# Reviewing an antibody Fv against a phage tail assembly chaperone

The starting design is an antibody Fv modelled against a phage tail assembly chaperone from Burkholderiaceae.

Target: MLITIIREKYPVLEHGRDFFVGHPIDERSGKQCGEPFIAVWRSTEIAQPDADLLRQEFSANEGTYRTLLARTYRDRLLRASDARVNVPPDAPESFRANAAAWEQYRQALRELTGQPGFPFDIQWPVAPV

Starting design: VH: EVQLVESGGGLVQPGKSLKLSCEASGFFFYFNDDHWVRQAPGRGLESVAYINDVGSEIKYADAVKGRFTVSRDNAKNLLFLQMNILKSEDTAMYYCARDYEDRLYWGQGTMVTVSS VL: DIQMTQSPSSLPASLGDRVTINCQASQDIRNNLNWYQQKPGKAPKLLIYYAKQLLDGVPSRFSGSGSGRDSSFTISSLESEDIGSYYCQQGYSPPLTFGPGTKLEIK

Here is the predicted structure of the unmutated complex.
Amino acid sequence: MLITIIREKYPVLEHGRDFFVGHPIDERSGKQCGEPFIAVWRSTEIAQPDADLLRQEFSANEGTYRTLLARTYRDRLLRASDARVNVPPDAPESFRANAAAWEQYRQALRELTGQPGFPFDIQWPVAPV
Amino acid sequence: EVQLVESGGGLVQPGKSLKLSCEASGFFFYFNDDHWVRQAPGRGLESVAYINDVGSEIKYADAVKGRFTVSRDNAKNLLFLQMNILKSEDTAMYYCARDYEDRLYWGQGTMVTVSS
Amino acid sequence: DIQMTQSPSSLPASLGDRVTINCQASQDIRNNLNWYQQKPGKAPKLLIYYAKQLLDGVPSRFSGSGSGRDSSFTISSLESEDIGSYYCQQGYSPPLTFGPGTKLEIK
């Protein structure tokens, strides 16, 4: 989450270029054993944020952040499916039926923010095969 | 605590099908790309399949094109590998791997043995 | 697909030795290169990512260097728990591709 929070707050910054997040691991198991931290910060225009304060801000404004992340991901899903609904009218019936299923999926995505549990309990539509 | 757990491996005869599952937990499930990586006994690591976070880009190893299908269910944090027309050379430990927050996480693997 | 090569394929060494493993990509991958250790029967364990960034908790005797097409991995003083196979992996362009591996053994 730390990289995601930083990207949302500072969209001009790139992980691996402008900042680098470290991951504490347990030496014996190799599993992550603590919260991610900012290992390197190279921006001179944006002061290095405190990772714990960023997490606290996320928690205090969780509904707002979850809404932004869900809308960003939804818009990526919509863009990724653009070609699925663009089928010539003379295409085989199986292609036209598939395009109709994709249009139903896209409509469910457009209605995402109207779900009763949004943004905390989101029923993501399942993409057609 | 992030975790990946594969399931669905086993012993199957050539020509048969098998579906692998990978259950992810502890991940924020947005913005992660998924991979299936296999390792034949005594051999190195080989990518089998790739699917990006939104399913718009899918890639397969040449040896499995047309036989294997990768898919994901983001709502349930599941990754799948449908393996059709299995061959003895598909015998391997199969790992799921997830690129999350620009770091690759691995499951413990599930063994697939294809033998008559 | 980006082809990865790795040398040597087998590396017998004595405790306390400095060992170096080399990795080469078929094209520029910038710094998007990972190093893994694998013990028999276990999943690969990530040691280094972005060529040089040691995961916190990985011993400081491990290090990585390089960018572009050429990278290397070094153990400054070999210990018995370092036995295993080592793989480089590019993350620059999907699909992920791996070096063929280096089997590190104690003489």

Heavy- and light-chain residues carry the prefixes H: and L:, numbered sequentially along each chain; unprefixed residues belong to the target. Every structure and binding effect here is computed, and none is measured.

CDR-H1 and CDR-H2 lie along the target helix bearing L69, Y73 and R76. CDR-H3 meets the N-terminal segment, M1 to R7, and reaches H15 and H23. CDR-L2 and its neighbouring framework cover the F20 strand and the loop around I25. Each design is built on, and compared with, the incumbent, the best design so far.

## Design 1: H:Y100I and H:E101D

These CDR-H3 replacements are predicted to reduce binding. H:Y100 only grazes M1 in the incumbent, whereas H:E101 hydrogen-bonds to the backbone from M1 through T4 and to the T4 side chain. The variant cannot be placed reliably on the target. Aspartate keeps the charge but may be too short to reach that backbone, although the isoleucine could also contribute.

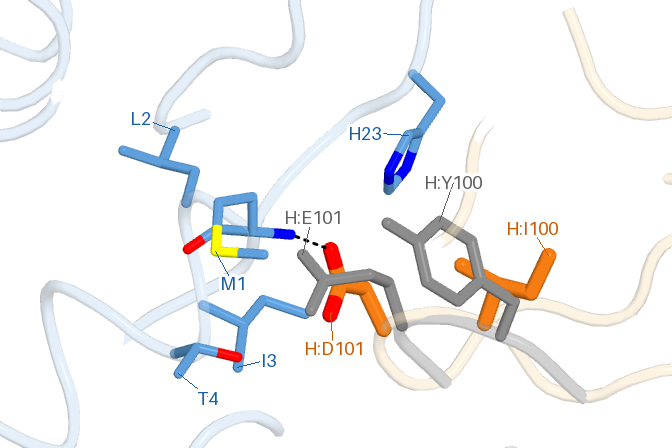
H:Y100I and H:E101D near M1 to T4 and H23, with old side chains gray, new ones orange and target residues blue. In every panel, a dashed line is a polar contact in that particular model; the text counts only contacts that most of the models share.

## Design 2: H:D53Y and H:E101A

The predicted outcome of H:D53Y with H:E101A is a large loss of binding. In CDR-H2, H:D53 rests against Y73 and forms a salt bridge with R76, which tyrosine cannot reproduce. Alanine likewise has nothing to replace the side-chain hydrogen bonds of H:E101. No dependable binding mode emerges, and either replacement could be responsible.

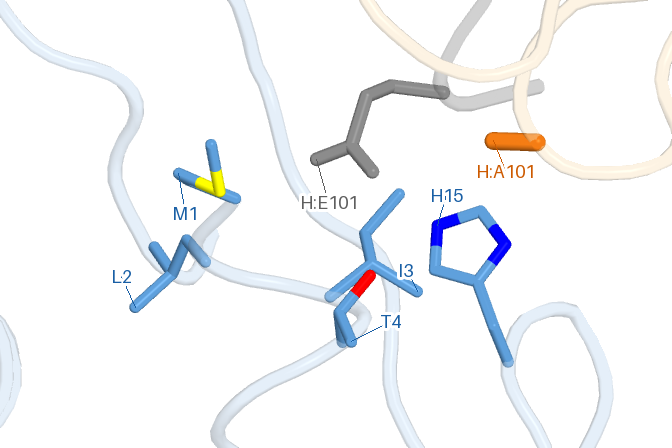
H:E101A beside target residues M1 to T4 and H15.

## Design 3: L:D56Y

Given L:D56Y, the variant is expected to roughly equal the incumbent. This CDR-L2 position keeps its contact with P24 and its backbone hydrogen bond to I25, while losing F37. A bond between backbones needs no particular side chain, which may explain the tolerance.

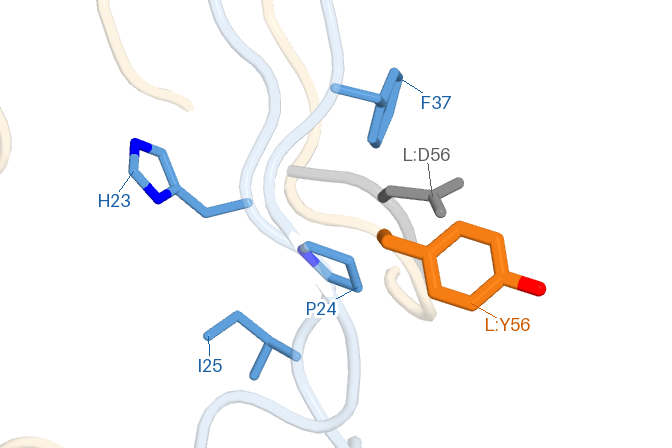
L:D56Y with target residues H23, P24, I25 and F37.

## Design 4: H:Y105W

All told, the H:Y105W variant is predicted to bind no differently. At the end of CDR-H3, tyrosine's hydrogen bond to Q32 gives way to tryptophan lying against H23 and Q32. CDR-H1 also trades contacts, gaining at E62 and R66 while H:Y30 leaves Y73 and W124. The exchanges appear to balance, and the incumbent stays.

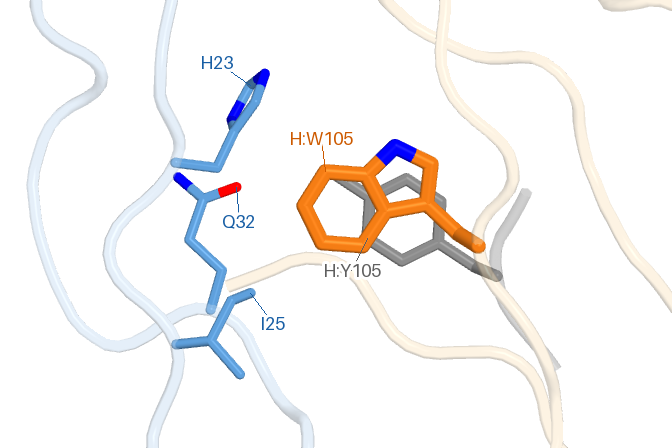
H:Y105W with target residues H23, I25 and Q32.

## Design 5: H:F28L and L:Y50R

After H:F28L and L:Y50R, the binder is expected to lose affinity. In CDR-H1, leucine still meets M1 but no longer reaches L69. In CDR-L2, arginine keeps tyrosine's partners, G16 and F20, but puts a charge against a largely nonpolar surface. The backbone bond from L:D56 to I25 also disappears. Both aromatic rings may be useful, but their effects are not separated.

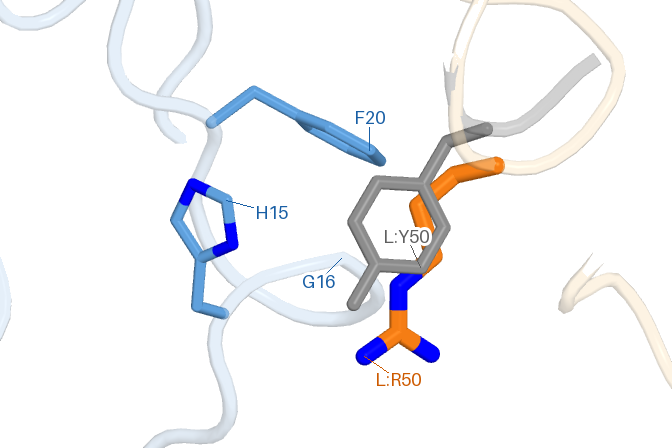
L:Y50R with target residues H15, G16 and F20.

## Design 6: H:R103F

H:R103F is predicted to improve binding, and the variant becomes the incumbent. Arginine at this CDR-H3 position lies against H23 and hydrogen-bonds to Q32. Phenylalanine gives up that bond, keeps H23 and adds I25. A nonpolar ring probably suits this patch better than a flexible, charged chain, even though H:F31 loses R76 and L:D56 loses its backbone bond to I25.

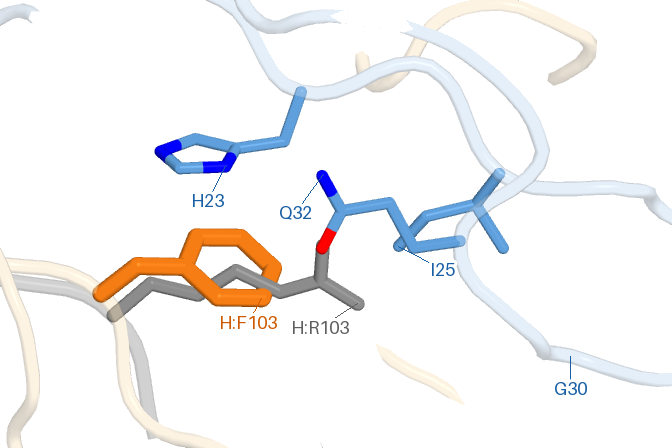
H:R103F with target residues H23, I25, G30 and Q32.

## Design 7: H:E101S

The computed outcome of H:E101S is a severe loss of binding, with no trustworthy placement on the target. Here the glutamate is replaced alone. Its carboxylate probably caps the start of the target's first helix, where backbone NH groups lack partners within the helix. Serine has neither the reach nor the charge. That reading also fits the aspartate and alanine variants, each short of at least one of those properties.

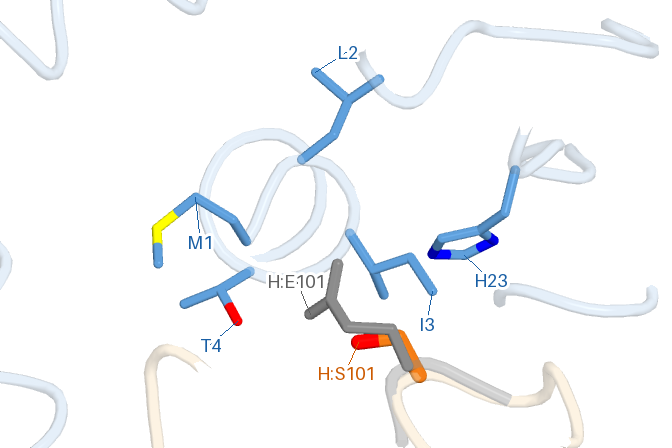
H:E101S with target residues M1 to T4 and H23.

## Design 8: H:F29L

Given H:F29L, the variant is expected to match the incumbent, which is retained. In the incumbent's model, this CDR-H1 ring touches M1, T4, F58 and L69; leucine keeps only T4. The contacts do not explain why so little changes, though the ring sits beside W124 in the starting model and may have no fixed seat.

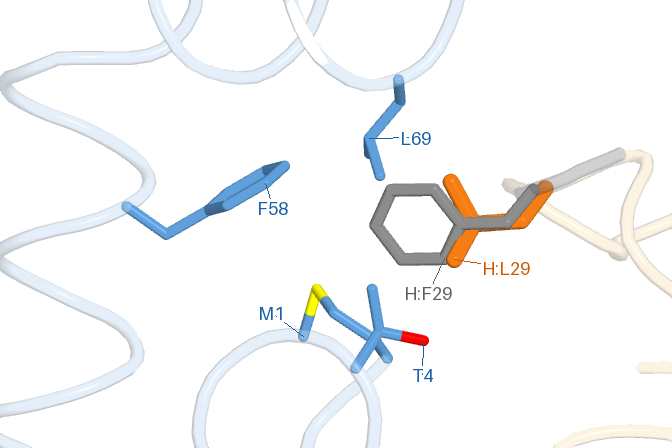
H:F29L with target residues M1, T4, F58 and L69.

## Design 9: H:V54L and L:L55F

Taken together, H:V54L and L:L55F are predicted to weaken binding. In CDR-H2, valine touches Y73, R76, L77 and A80, but leucine retains only Y73 and L77. In CDR-L2, phenylalanine meets I25 just as leucine does. Meanwhile H:F31 and H:D53 lose Y73, and H:F103 loses I25. The added bulk may displace neighbours at either site.

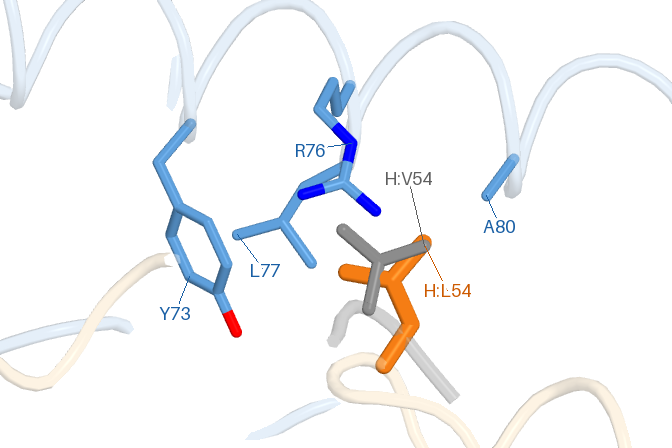
H:V54L with target residues Y73, R76, L77 and A80.

## Design 10: H:F31G and H:V54D

After H:F31G and H:V54D, the binder shows a steep fall in predicted affinity. The CDR-H1 phenylalanine covers L69, T72 and Y73, whereas glycine makes no lasting contact. Aspartate at H:54 keeps only L77 and forms no salt bridge with nearby R76. Both replacements strip nonpolar cover from the same helix, a plausible shared cause.

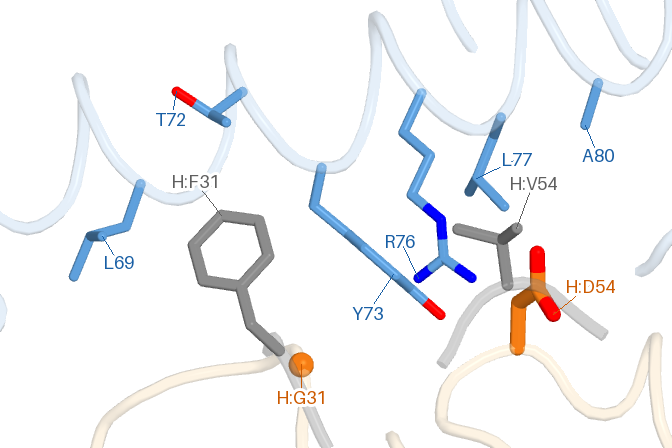
H:F31G and H:V54D along target residues L69, T72, Y73, R76, L77 and A80.

## Design 11: H:D102G and L:Y49W

H:D102G with L:Y49W is predicted to reduce binding sharply. H:D102 in CDR-H3 forms a salt bridge with R7 and a hydrogen bond with H15. Framework residue L:Y49 lies against F20 and hydrogen-bonds to the backbone of V21 and H23. Glycine removes the carboxylate, and tryptophan swaps a hydroxyl-bearing ring for a bulkier one. The variant's position on the target is too uncertain to show which matters more.

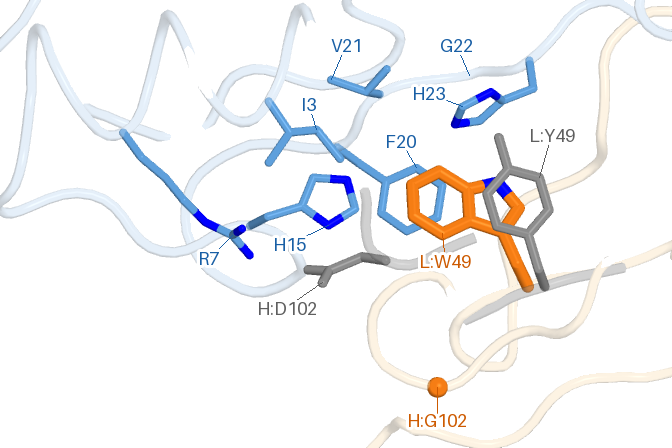
H:D102G and L:Y49W, overlaid on the incumbent's pose, near R7, H15, F20, V21 and H23.

## Design 12: H:V54I

The predicted outcome of H:V54I is a gain in binding, and it is carried forward. Isoleucine keeps Y73, R76 and L77 but loses A80. Elsewhere, L:D56 regains its backbone bond to I25 while H:F103 loses contact with that residue. These contacts alone do not explain the gain. Isoleucine may fit because it adds nonpolar volume while keeping valine's β-branch, which leucine and aspartate lack, though neither was tested alone.

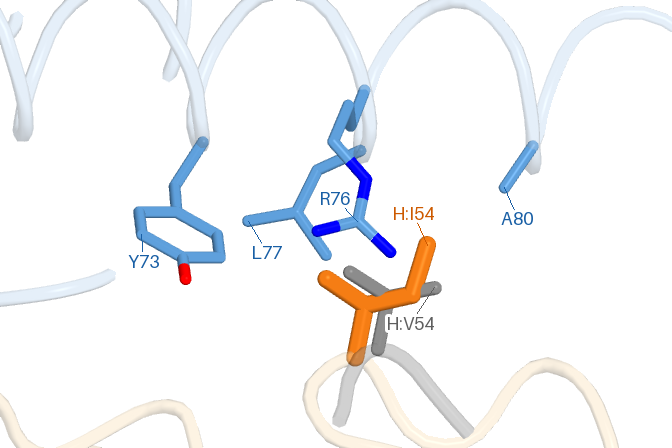
H:V54I with target residues Y73, R76, L77 and A80.

## Design 13: L:Y50N and L:L55Y

Given these CDR-L2 replacements, the variant is expected to fall far short of the incumbent. L:Y50 covers H15, G16 and F20, whereas asparagine only skims H15 and V21. L:L55 rests against H23 and I25, whereas tyrosine scarcely reaches I25. The binder shifts, losing the backbone bonds to V21 and I25 and the contact of L:Q53 with F20. Removing one ring or forcing in another could each unseat the loop.

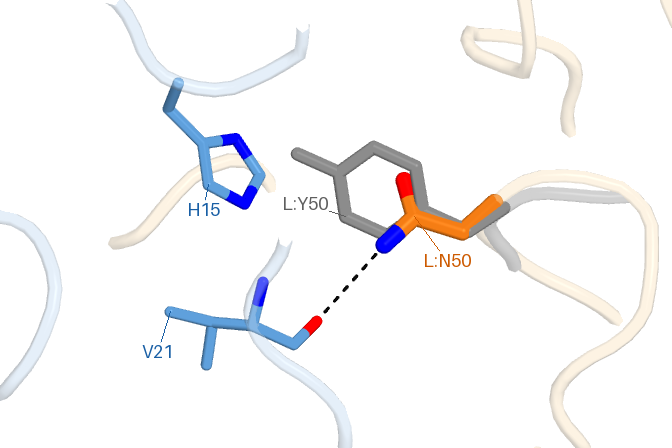
L:Y50N near H15 and V21, with the incumbent overlaid on the new pose.

## Design 14: L:Q53F and L:D56Y

Overall, the variant with L:Q53F and L:D56Y is predicted to bind more strongly, and it becomes the incumbent. In CDR-L2, phenylalanine keeps glutamine's contact with F20 and adds A39, plausibly a better match for these nonpolar strand residues. Tyrosine keeps P24, trades F37 for C33, and extends backbone bonding from I25 to E27. H:F103 regains I25, while L:Y49 loses its bond to V21.

L:D56Y alone is neutral in design 3, which hints at a role for L:Q53F. The background has since changed, however, so the gain belongs to the pair.

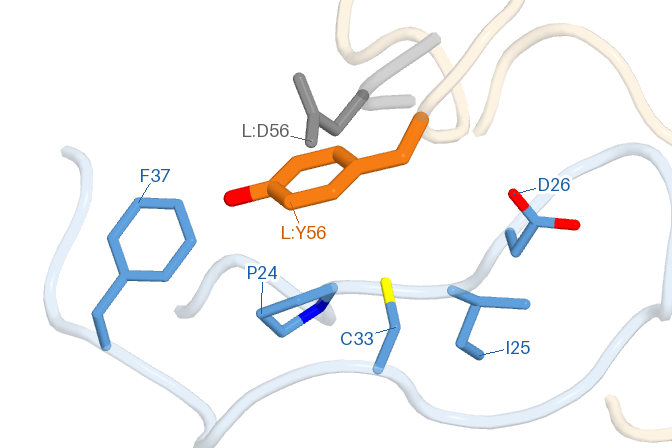
L:D56Y near P24, I25, D26, C33 and F37, with the preceding incumbent overlaid on the new pose.

## Design 15: H:F28L and H:F103Q

After H:F28L and H:F103Q, the binder is expected to show a large loss in affinity. Leucine at H:28 keeps M1 and F58 but loses R66 and L69, echoing design 5. Glutamine at H:103 stays against H23 and hydrogen-bonds to it, but leaves I25, as does H:Y105. The new bond apparently cannot offset the lost aromatic packing, though the cost cannot be divided between the replacements.

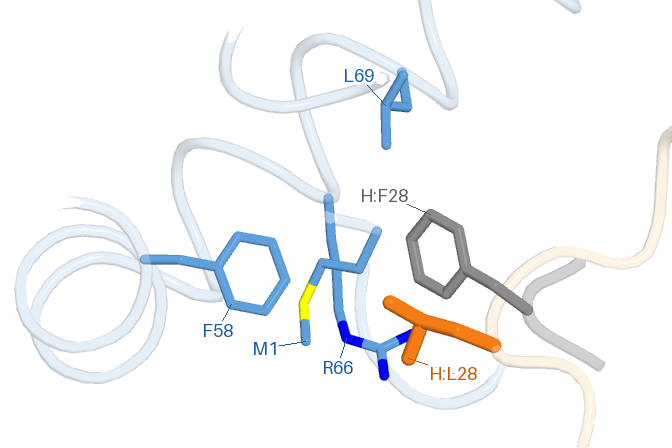
H:F28L with target residues M1, F58, R66 and L69.

## The final design

The best design overall is design 14, carrying H:V54I, H:R103F, L:Q53F and L:D56Y. It is predicted to bind far better than the starting design, and its interface is modelled with confidence.

Final design: VH: EVQLVESGGGLVQPGKSLKLSCEASGFFFYFNDDHWVRQAPGRGLESVAYINDIGSEIKYADAVKGRFTVSRDNAKNLLFLQMNILKSEDTAMYYCARDYEDFLYWGQGTMVTVSS VL: DIQMTQSPSSLPASLGDRVTINCQASQDIRNNLNWYQQKPGKAPKLLIYYAKFLLYGVPSRFSGSGSGRDSSFTISSLESEDIGSYYCQQGYSPPLTFGPGTKLEIK

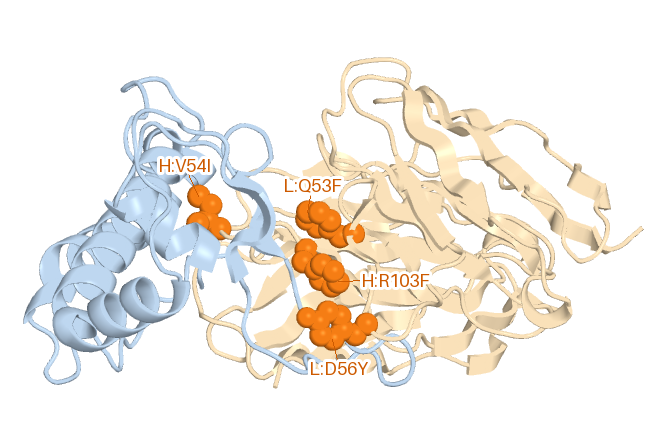
The final complex, with the target pale blue, the binder pale orange and side chains that differ from the start as orange spheres.

## What this target wants

The predictions favor a glutamate at H:101, long enough to reach the backbone of M1 to T4. Every variant that shortens it loses a reliable binding mode. They also support keeping aspartates at H:102, facing R7 and H15, and at H:53, facing R76, although both are replaced only in pairs.

Along the helix from L69 to L77, the predictions favor nonpolar cover: phenylalanines at H:28 and H:31, on evidence from paired replacements, and isoleucine at H:54. Against H23 and I25, they favor phenylalanine at H:103. Around F20 and the following loop, the preferred combination keeps L:Y49, L:Y50 and L:L55 and adds L:F53 with L:Y56. H:29 tolerates leucine and H:105 tolerates tryptophan, without a predicted gain.

The models argue against removing the interface carboxylates or putting polar side chains on the nonpolar patches. Bulk alone is no remedy either, since designs with larger rings at L:49 or L:55 fare worse.